Designing a minibinder against a PAS domain-containing protein

How can a binder cover a patch of leucines and prolines while accommodating the acidic side chains around it? Nonpolar groups favor burial, whereas carboxylates need water or polar partners. This site on a PAS domain-containing protein from Gammaproteobacteria presents both to a 63-residue helical minibinder. All structures and effects described here are unverified predictions from a structural model, not measurements.

Target sequence: MTDQDTVYRRDEKSKRILVVDDNTDAVESLALLLELEGHDVRTALDGPAALELASDFRPEAVLLDIGLPGMDGYEVARRLRDRPETREALIIAITGYGQLEDRALTKAAGFNHHLVKPVDPEELGALLT

Starting binder: SKEQMKKLFRLHRRMLKKPKGSPELKREFRVQKKEYRRVAKLLGDVDLEEVEEKIRELEEEFQ

Predicted complex (target, then binder):
Amino acid sequence: MTDQDTVYRRDEKSKRILVVDDNTDAVESLALLLELEGHDVRTALDGPAALELASDFRPEAVLLDIGLPGMDGYEVARRLRDRPETREALIIAITGYGQLEDRALTKAAGFNHHLVKPVDPEELGALLT
Amino acid sequence: SKEQMKKLFRLHRRMLKKPKGSPELKREFRVQKKEYRRVAKLLGDVDLEEVEEKIRELEEEFQ
Repeated sequence: MTDQDTVYRRDEKSKRILVVDDNTDAVESLALLLELEGHDVRTALDGPAALELASDFRPEAVLLDIGLPGMDGYEVARRLRDRPETREALIIAITGYGQLEDRALTKAAGFNHHLVKPVDPEELGALLT
Repeated sequence: SKEQMKKLFRLHRRMLKKPKGSPELKREFRVQKKEYRRVAKLLGDVDLEEVEEKIRELEEEFQ
């Protein structure tokens, strides 16, 4: 039973993760990594798609590119926080290198953490535990 | 599977289309090397020596 409790209990560490980025290669590569680590991953290429998907998927964590075209990541985060199914989600802001984070906007929108592209898998893994 | 590892290399090659010698390329490749190694370890059925060889090939191509 010990092996079953430790090895086959990946479901207890598994999270529903939504990855939002308008760069298809970036979102697919990150999704592949997270899926191999045992997570249930969905992807969206823009804010409206992310919000539509989140209603049914109910992500426990959202990796969200702030610089989305159209509906930006701040607006997506605010709307996620307004919905009961995603209000408690871990929302991680992702920014381009050299892009200044607006601390007041980030806090007001409800982000928990911030990472700079390219996303370091060790850093991300630590945040998802 | 080995097919998932091949997909990762393909996606990452497209992300390396940046000016040679640029800080952006160096940052991207540094993270990609970590991802290749982490994914190879997770897959378990992938020859780590082959992965390191592919990493070296990419490094030479994009230096």

Each step mutates the current lead, initially the starting binder, whose first two helices face the target.

1. Binder L8 and L43 rest against target L32 and L36, respectively. Is L8->F + L43->V predicted to strengthen, weaken or preserve binding? It weakens binding, by this estimate. The variant cannot be placed reliably, so its contacts are unknown. Enlarging one leucine and shortening the other may spoil the nonpolar fit.

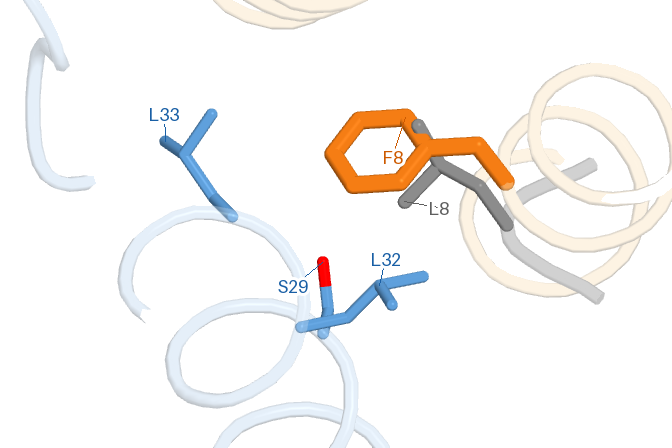
L8->F beside target S29, L32 and L33, with the old side chain gray, the new one orange and target residues blue. These views use one predicted model apiece and draw its polar contacts as dashes; the description keeps to bonds found in a majority of the models.

2. Binder L11 lies against target D25, E28 and S29, while binder K34 forms salt bridges with target D120 and E122 and touches P121. How should L11->H + K34->Y compare with the current lead? Binding is likely much impaired. No dependable pose emerges, but tyrosine cannot replace lysine's positive charge, which may contribute.

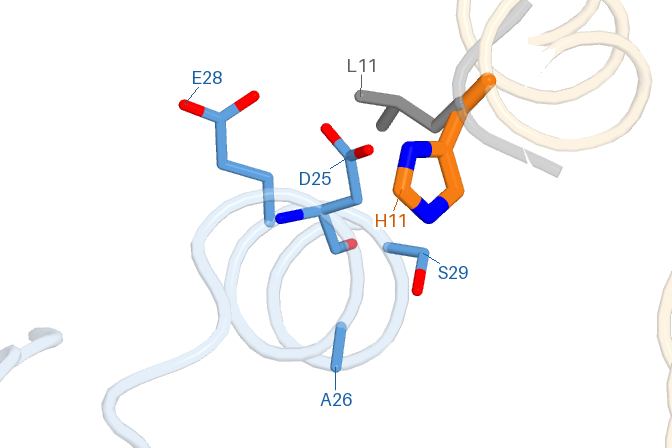
L11->H overlaid on the earlier design's pose, near target D25, A26, E28 and S29.

3. Binder L8 touches target L32, and binder V31 touches target P118. With L8->Y + V31->N, does predicted binding drop, hold or climb? It drops sharply. The binding geometry is uncertain, though both mutations bring polar groups to nonpolar contacts, where shedding water could be costly.

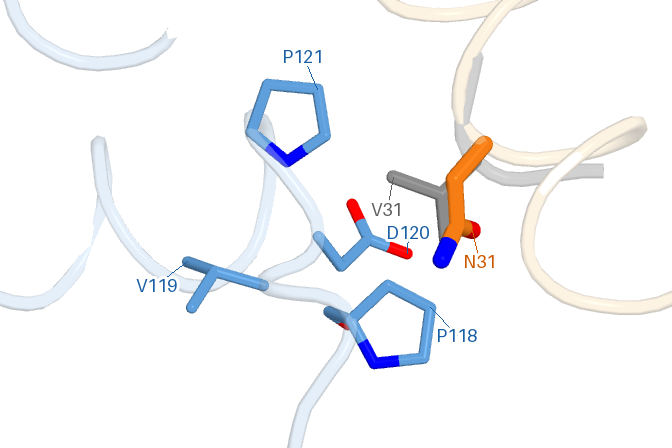
V31->N overlaid on the earlier design's pose, near target P118, V119, D120 and P121.

4. On the first helix, binder L8 meets target L32, and binder L11 meets target D25, E28 and S29. What does L8->Y + L11->Y do to modelled affinity? It lowers it greatly. The model settles on no clear arrangement, perhaps because two large rings a turn apart crowd this face.

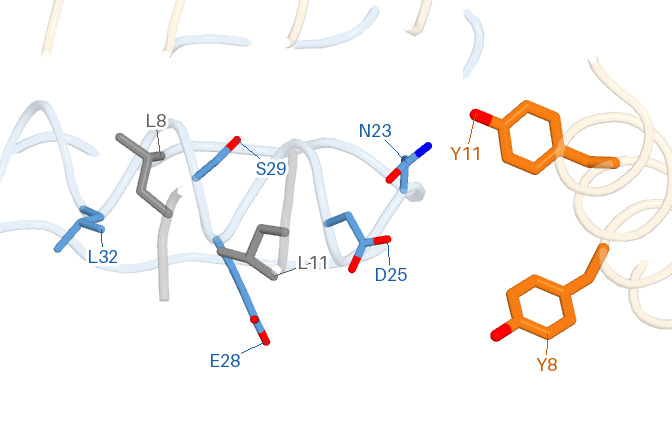
L8->Y + L11->Y overlaid on the earlier design's pose, near target D25, E28, S29 and L32.

5. On the second helix, binder V31 sits against target P118, and binder L42 against target L36 and E37. What does V31->Y + L42->F mean for affinity? Predicted affinity falls steeply. Without a trustworthy pose, poor accommodation of the bulkier rings is only a possible explanation.

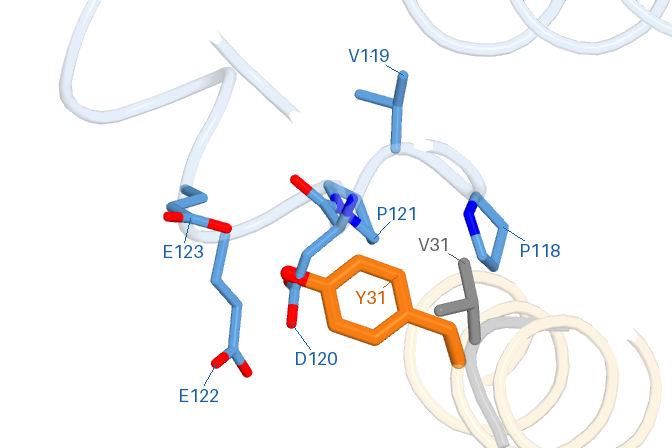
V31->Y overlaid on the earlier design's pose, beside target residues P118 through E123.

6. Binder L11 contacts target D25, E28 and S29, and binder E35 contacts target P121. Does L11->V + E35->Q strengthen, weaken or preserve binding? It roughly preserves it, by this estimate, and the starting binder remains the current lead. Binder V11 no longer reaches target D25, and binder M15 loses target A26. Binder Q35 keeps target P121, adds L33 and hydrogen-bonds to the V119 backbone. The gains and losses may cancel.

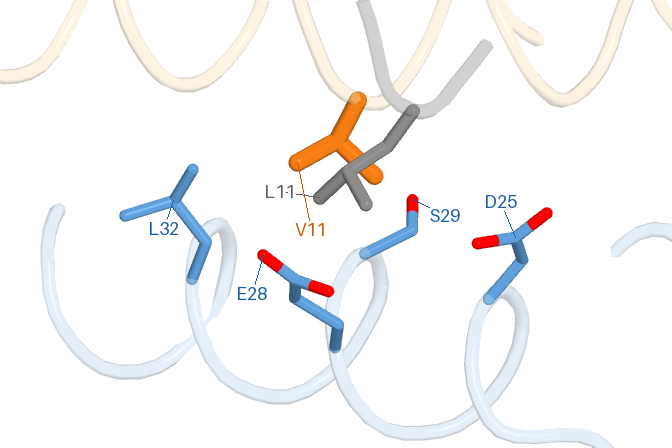
L11->V beside target D25, E28, S29 and L32.

7. Binder L11 again starts against target D25, E28 and S29, and binder E35 against target P121. How should L11->Q + E35->M compare with the current lead? Binding is likely much improved, and both mutations are carried forward. Binder Q11 touches target D25 and hydrogen-bonds to target E28, while binder M35 lies against target L33 and P121. Elsewhere, binder K7 gains a salt bridge to target E28, and binder E28 and V31 reach target P118 and D120, respectively. Binder Q4 and L8 leave target L32, and binder R14 loses its packing against target D25. Glutamine plausibly suits the acidic edge and methionine the nonpolar patch, but neither mutation can be credited alone.

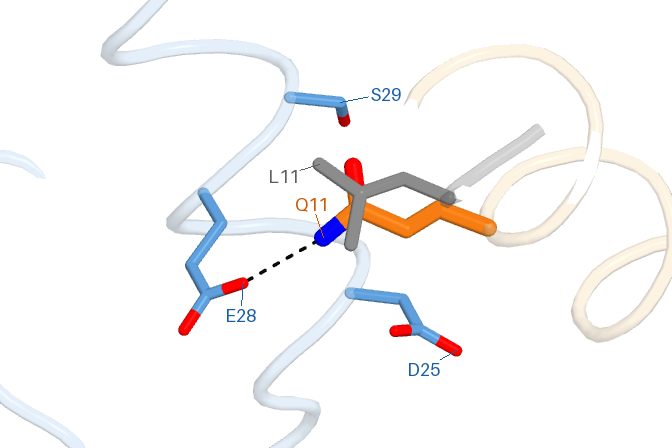
L11->Q beside target D25, E28 and S29.

8. In the new lead, binder H12 hydrogen-bonds to target S29, and binder R38 forms a salt bridge with target E37. With H12->Y + R38->H, does predicted binding drop, hold or climb? It drops a long way. Binder Y12 only grazes target S29, while binder H38 touches target L33 and P121 and hydrogen-bonds to E37. These contacts probably cannot repay the loss of the original hydrogen bond and charge pair.

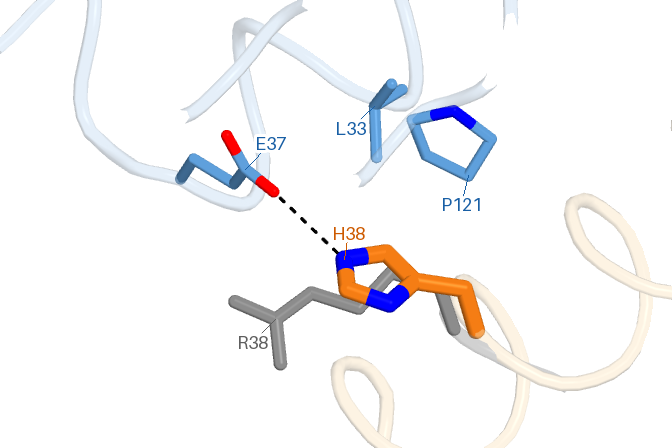
R38->H beside target L33, E37 and P121.

9. On the second helix, binder E24 has no stable target contact, and binder E28 touches target P118. What is the expected effect of E24->G + E28->M? It is expected to diminish binding. Binder G24 brushes target Y97, binder M28 keeps target P118, and binder R27 gains hydrogen bonds to the target backbone at V116 and P118. The contacts do not explain the decline, but flexible glycine may destabilize the helix.

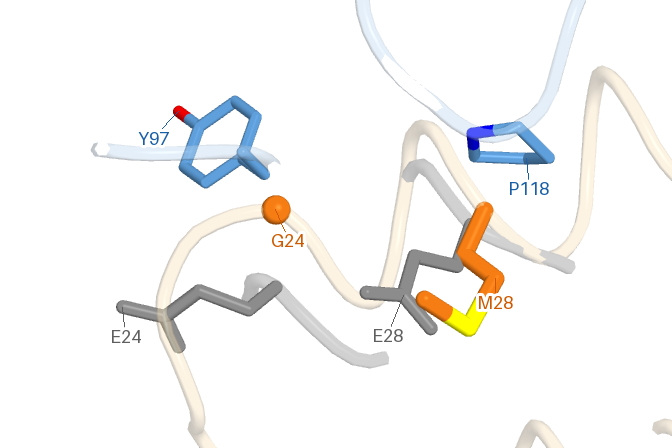
E24->G + E28->M beside target Y97 and P118.

10. Neither binder E24 nor E60, on the third helix, steadily engages the target. What does E24->G + E60->K do to computed affinity? It lowers it. Binder K60 finds no lasting partner, and G24 skims target Y97. Binder P23 now meets that ring too, and binder R27 gains the same backbone bonds as in step 9. The shared glycine is a plausible cause, although the charge reversal could also matter.

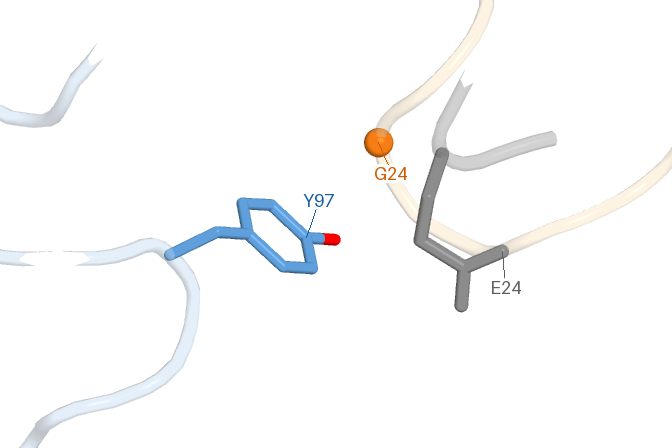
E24->G beside target Y97.

11. Binder E24 and Q32, both on the second helix, lack steady target contacts. Does E24->G + Q32->D strengthen, weaken or preserve binding? It weakens it greatly, by this estimate. Binder G24 and D32 make only glancing contact with target Y97 and P118, respectively. Binder Q11 switches its hydrogen bond from target E28 to S29, and binder M15 loses target D25 and A26, suggesting that the first helix sits less well.

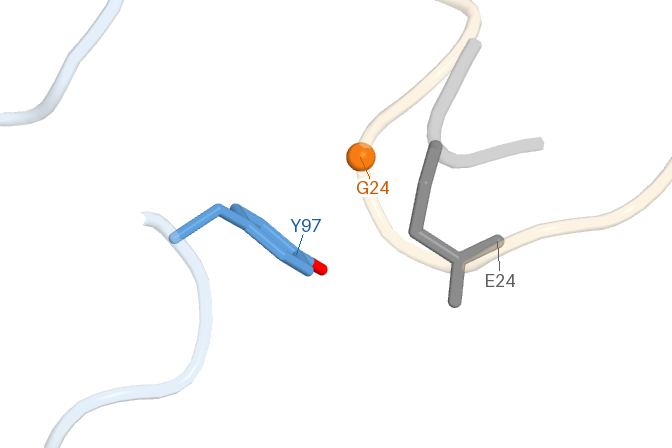
E24->G with target Y97.

12. Binder P19, in a loop, and binder E24 have no consistent target partners. How should P19->Q + E24->G compare with the current lead? Binding is likely impaired. Neither new residue holds a contact, so the interface offers no explanation. Removing proline and adding glycine may make this region too flexible.

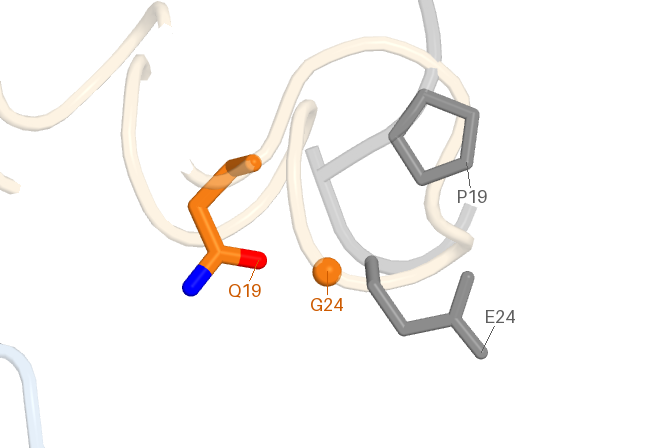
P19->Q + E24->G, with no target residue close enough to draw.

13. Binder K7 pairs with the charge of target E28, and binder V39 rests on target L32 and L33. With K7->R + V39->N, does predicted binding drop, hold or climb? It drops heavily, and the binder's placement becomes uncertain. Arginine retains the positive charge, so polar asparagine facing the leucines is the likelier cause, though the two are not tested separately.

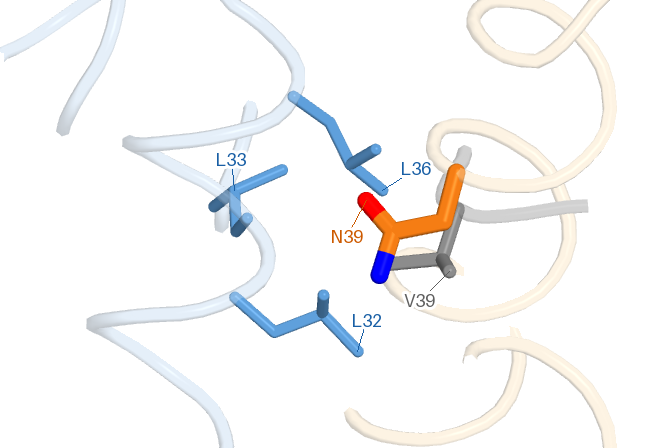
V39->N beside target L32, L33 and L36.

14. Binder E28 touches target P118, and binder R38 forms a salt bridge with target E37. What is the expected effect of E28->H + R38->E? It is expected to diminish binding severely. Binder H28 keeps target P118, while binder E38 touches target L33 but puts its negative charge near target E37, with which binder L42 loses contact. Turning attraction into repulsion probably explains much of the loss.

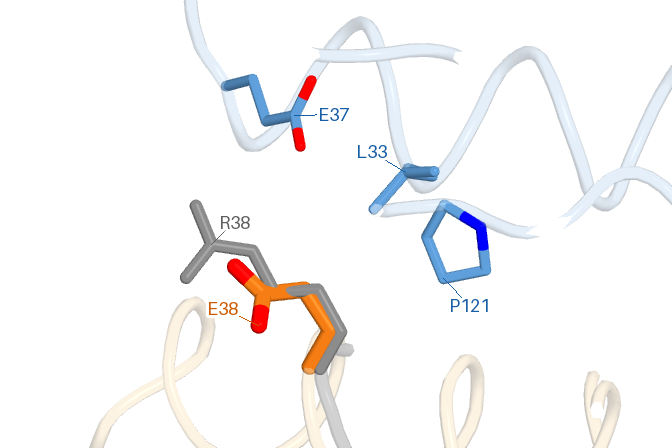
R38->E beside target L33, E37 and P121.

15. Binder R27 lies against target Y97 and hydrogen-bonds to the target K117 backbone, while binder L42 meets target L36 and E37. What does R27->F + L42->M do to predicted affinity? It lowers it greatly. Binder M42 retains leucine's partners, but binder F27 trades arginine's for target P118. Phenylalanine's side chain cannot donate the lost hydrogen bond, which may matter, as may the shift of binder V39 from target L33 to L36.

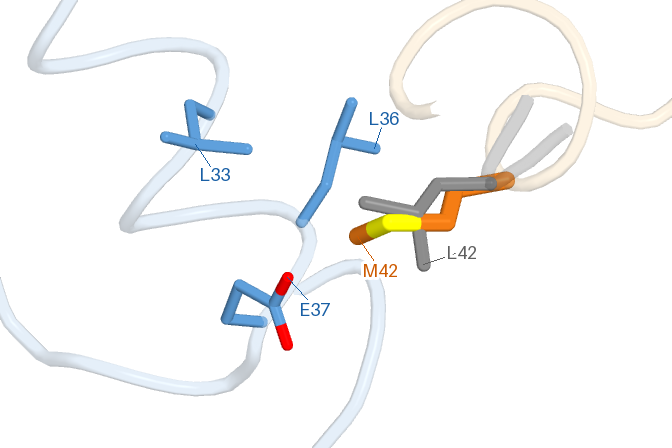
L42->M beside target L33, L36 and E37.

16. Binder E28 touches target P118, while binder Q32 has no steady partner. Does E28->M + Q32->D strengthen, weaken or preserve binding? It strengthens it, by this estimate, and both mutations are kept. Binder M28 spans target Y97 and P118, and binder D32 also meets P118. Fuller coverage of these rings may explain the gain. Each mutation fares poorly alongside E24->G, which points to the glycine as a liability in steps 9 and 11.

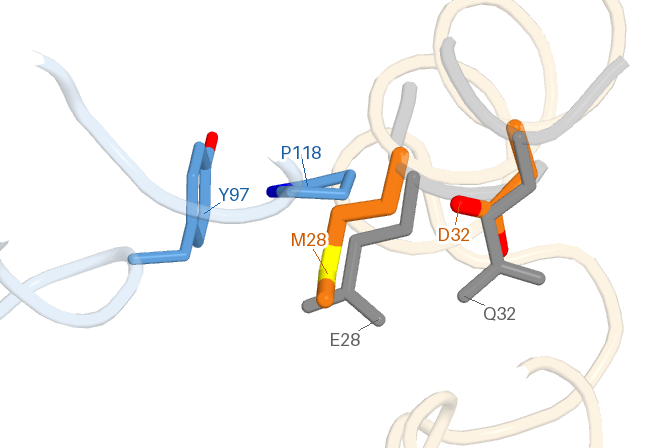
E28->M + Q32->D beside target Y97 and P118.

The best design overall comes from step 16. It carries L11->Q + E28->M + Q32->D + E35->M, has a confidently modelled interface and is predicted to bind far better than the start.

Final binder: SKEQMKKLFRQHRRMLKKPKGSPELKRMFRVDKKMYRRVAKLLGDVDLEEVEEKIRELEEEFQ

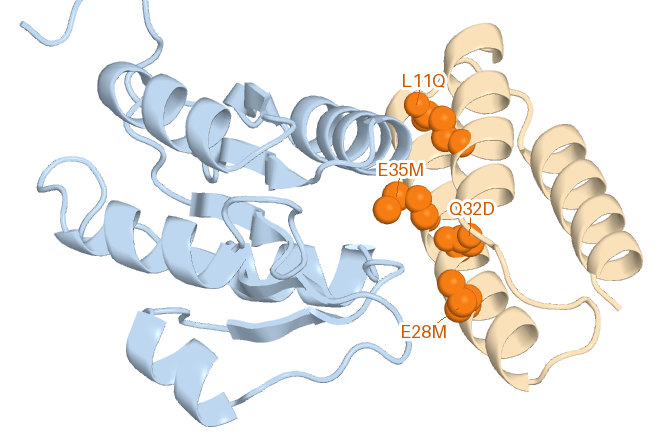
The final complex, with the target pale blue, the binder pale orange and side chains that differ from the start as orange spheres.

What does this target want? The predictions favor moderately sized nonpolar side chains over its leucines and prolines: binder M35 on target L33 and P121, binder V39 on target L32 and L33, and binder L42 and L43 on target L36. Binder M28, V31 and D32 gather around target P118, with M28 also reaching target Y97.

Around that patch, they favor positive or hydrogen-bonding partners: binder K7 and Q11 for target E28, binder H12 for target S29, binder R14 for target D25, binder K34 for target D120 and E122, and binder R38 for target E37. They also favor keeping binder R27 beside target Y97.

They disfavor aromatic replacements at binder positions 8, 11, 27 and 31, a negative charge at 38, asparagine at 39 and glycine at 24. Because every step pairs two mutations, each of these single-position preferences remains an inference.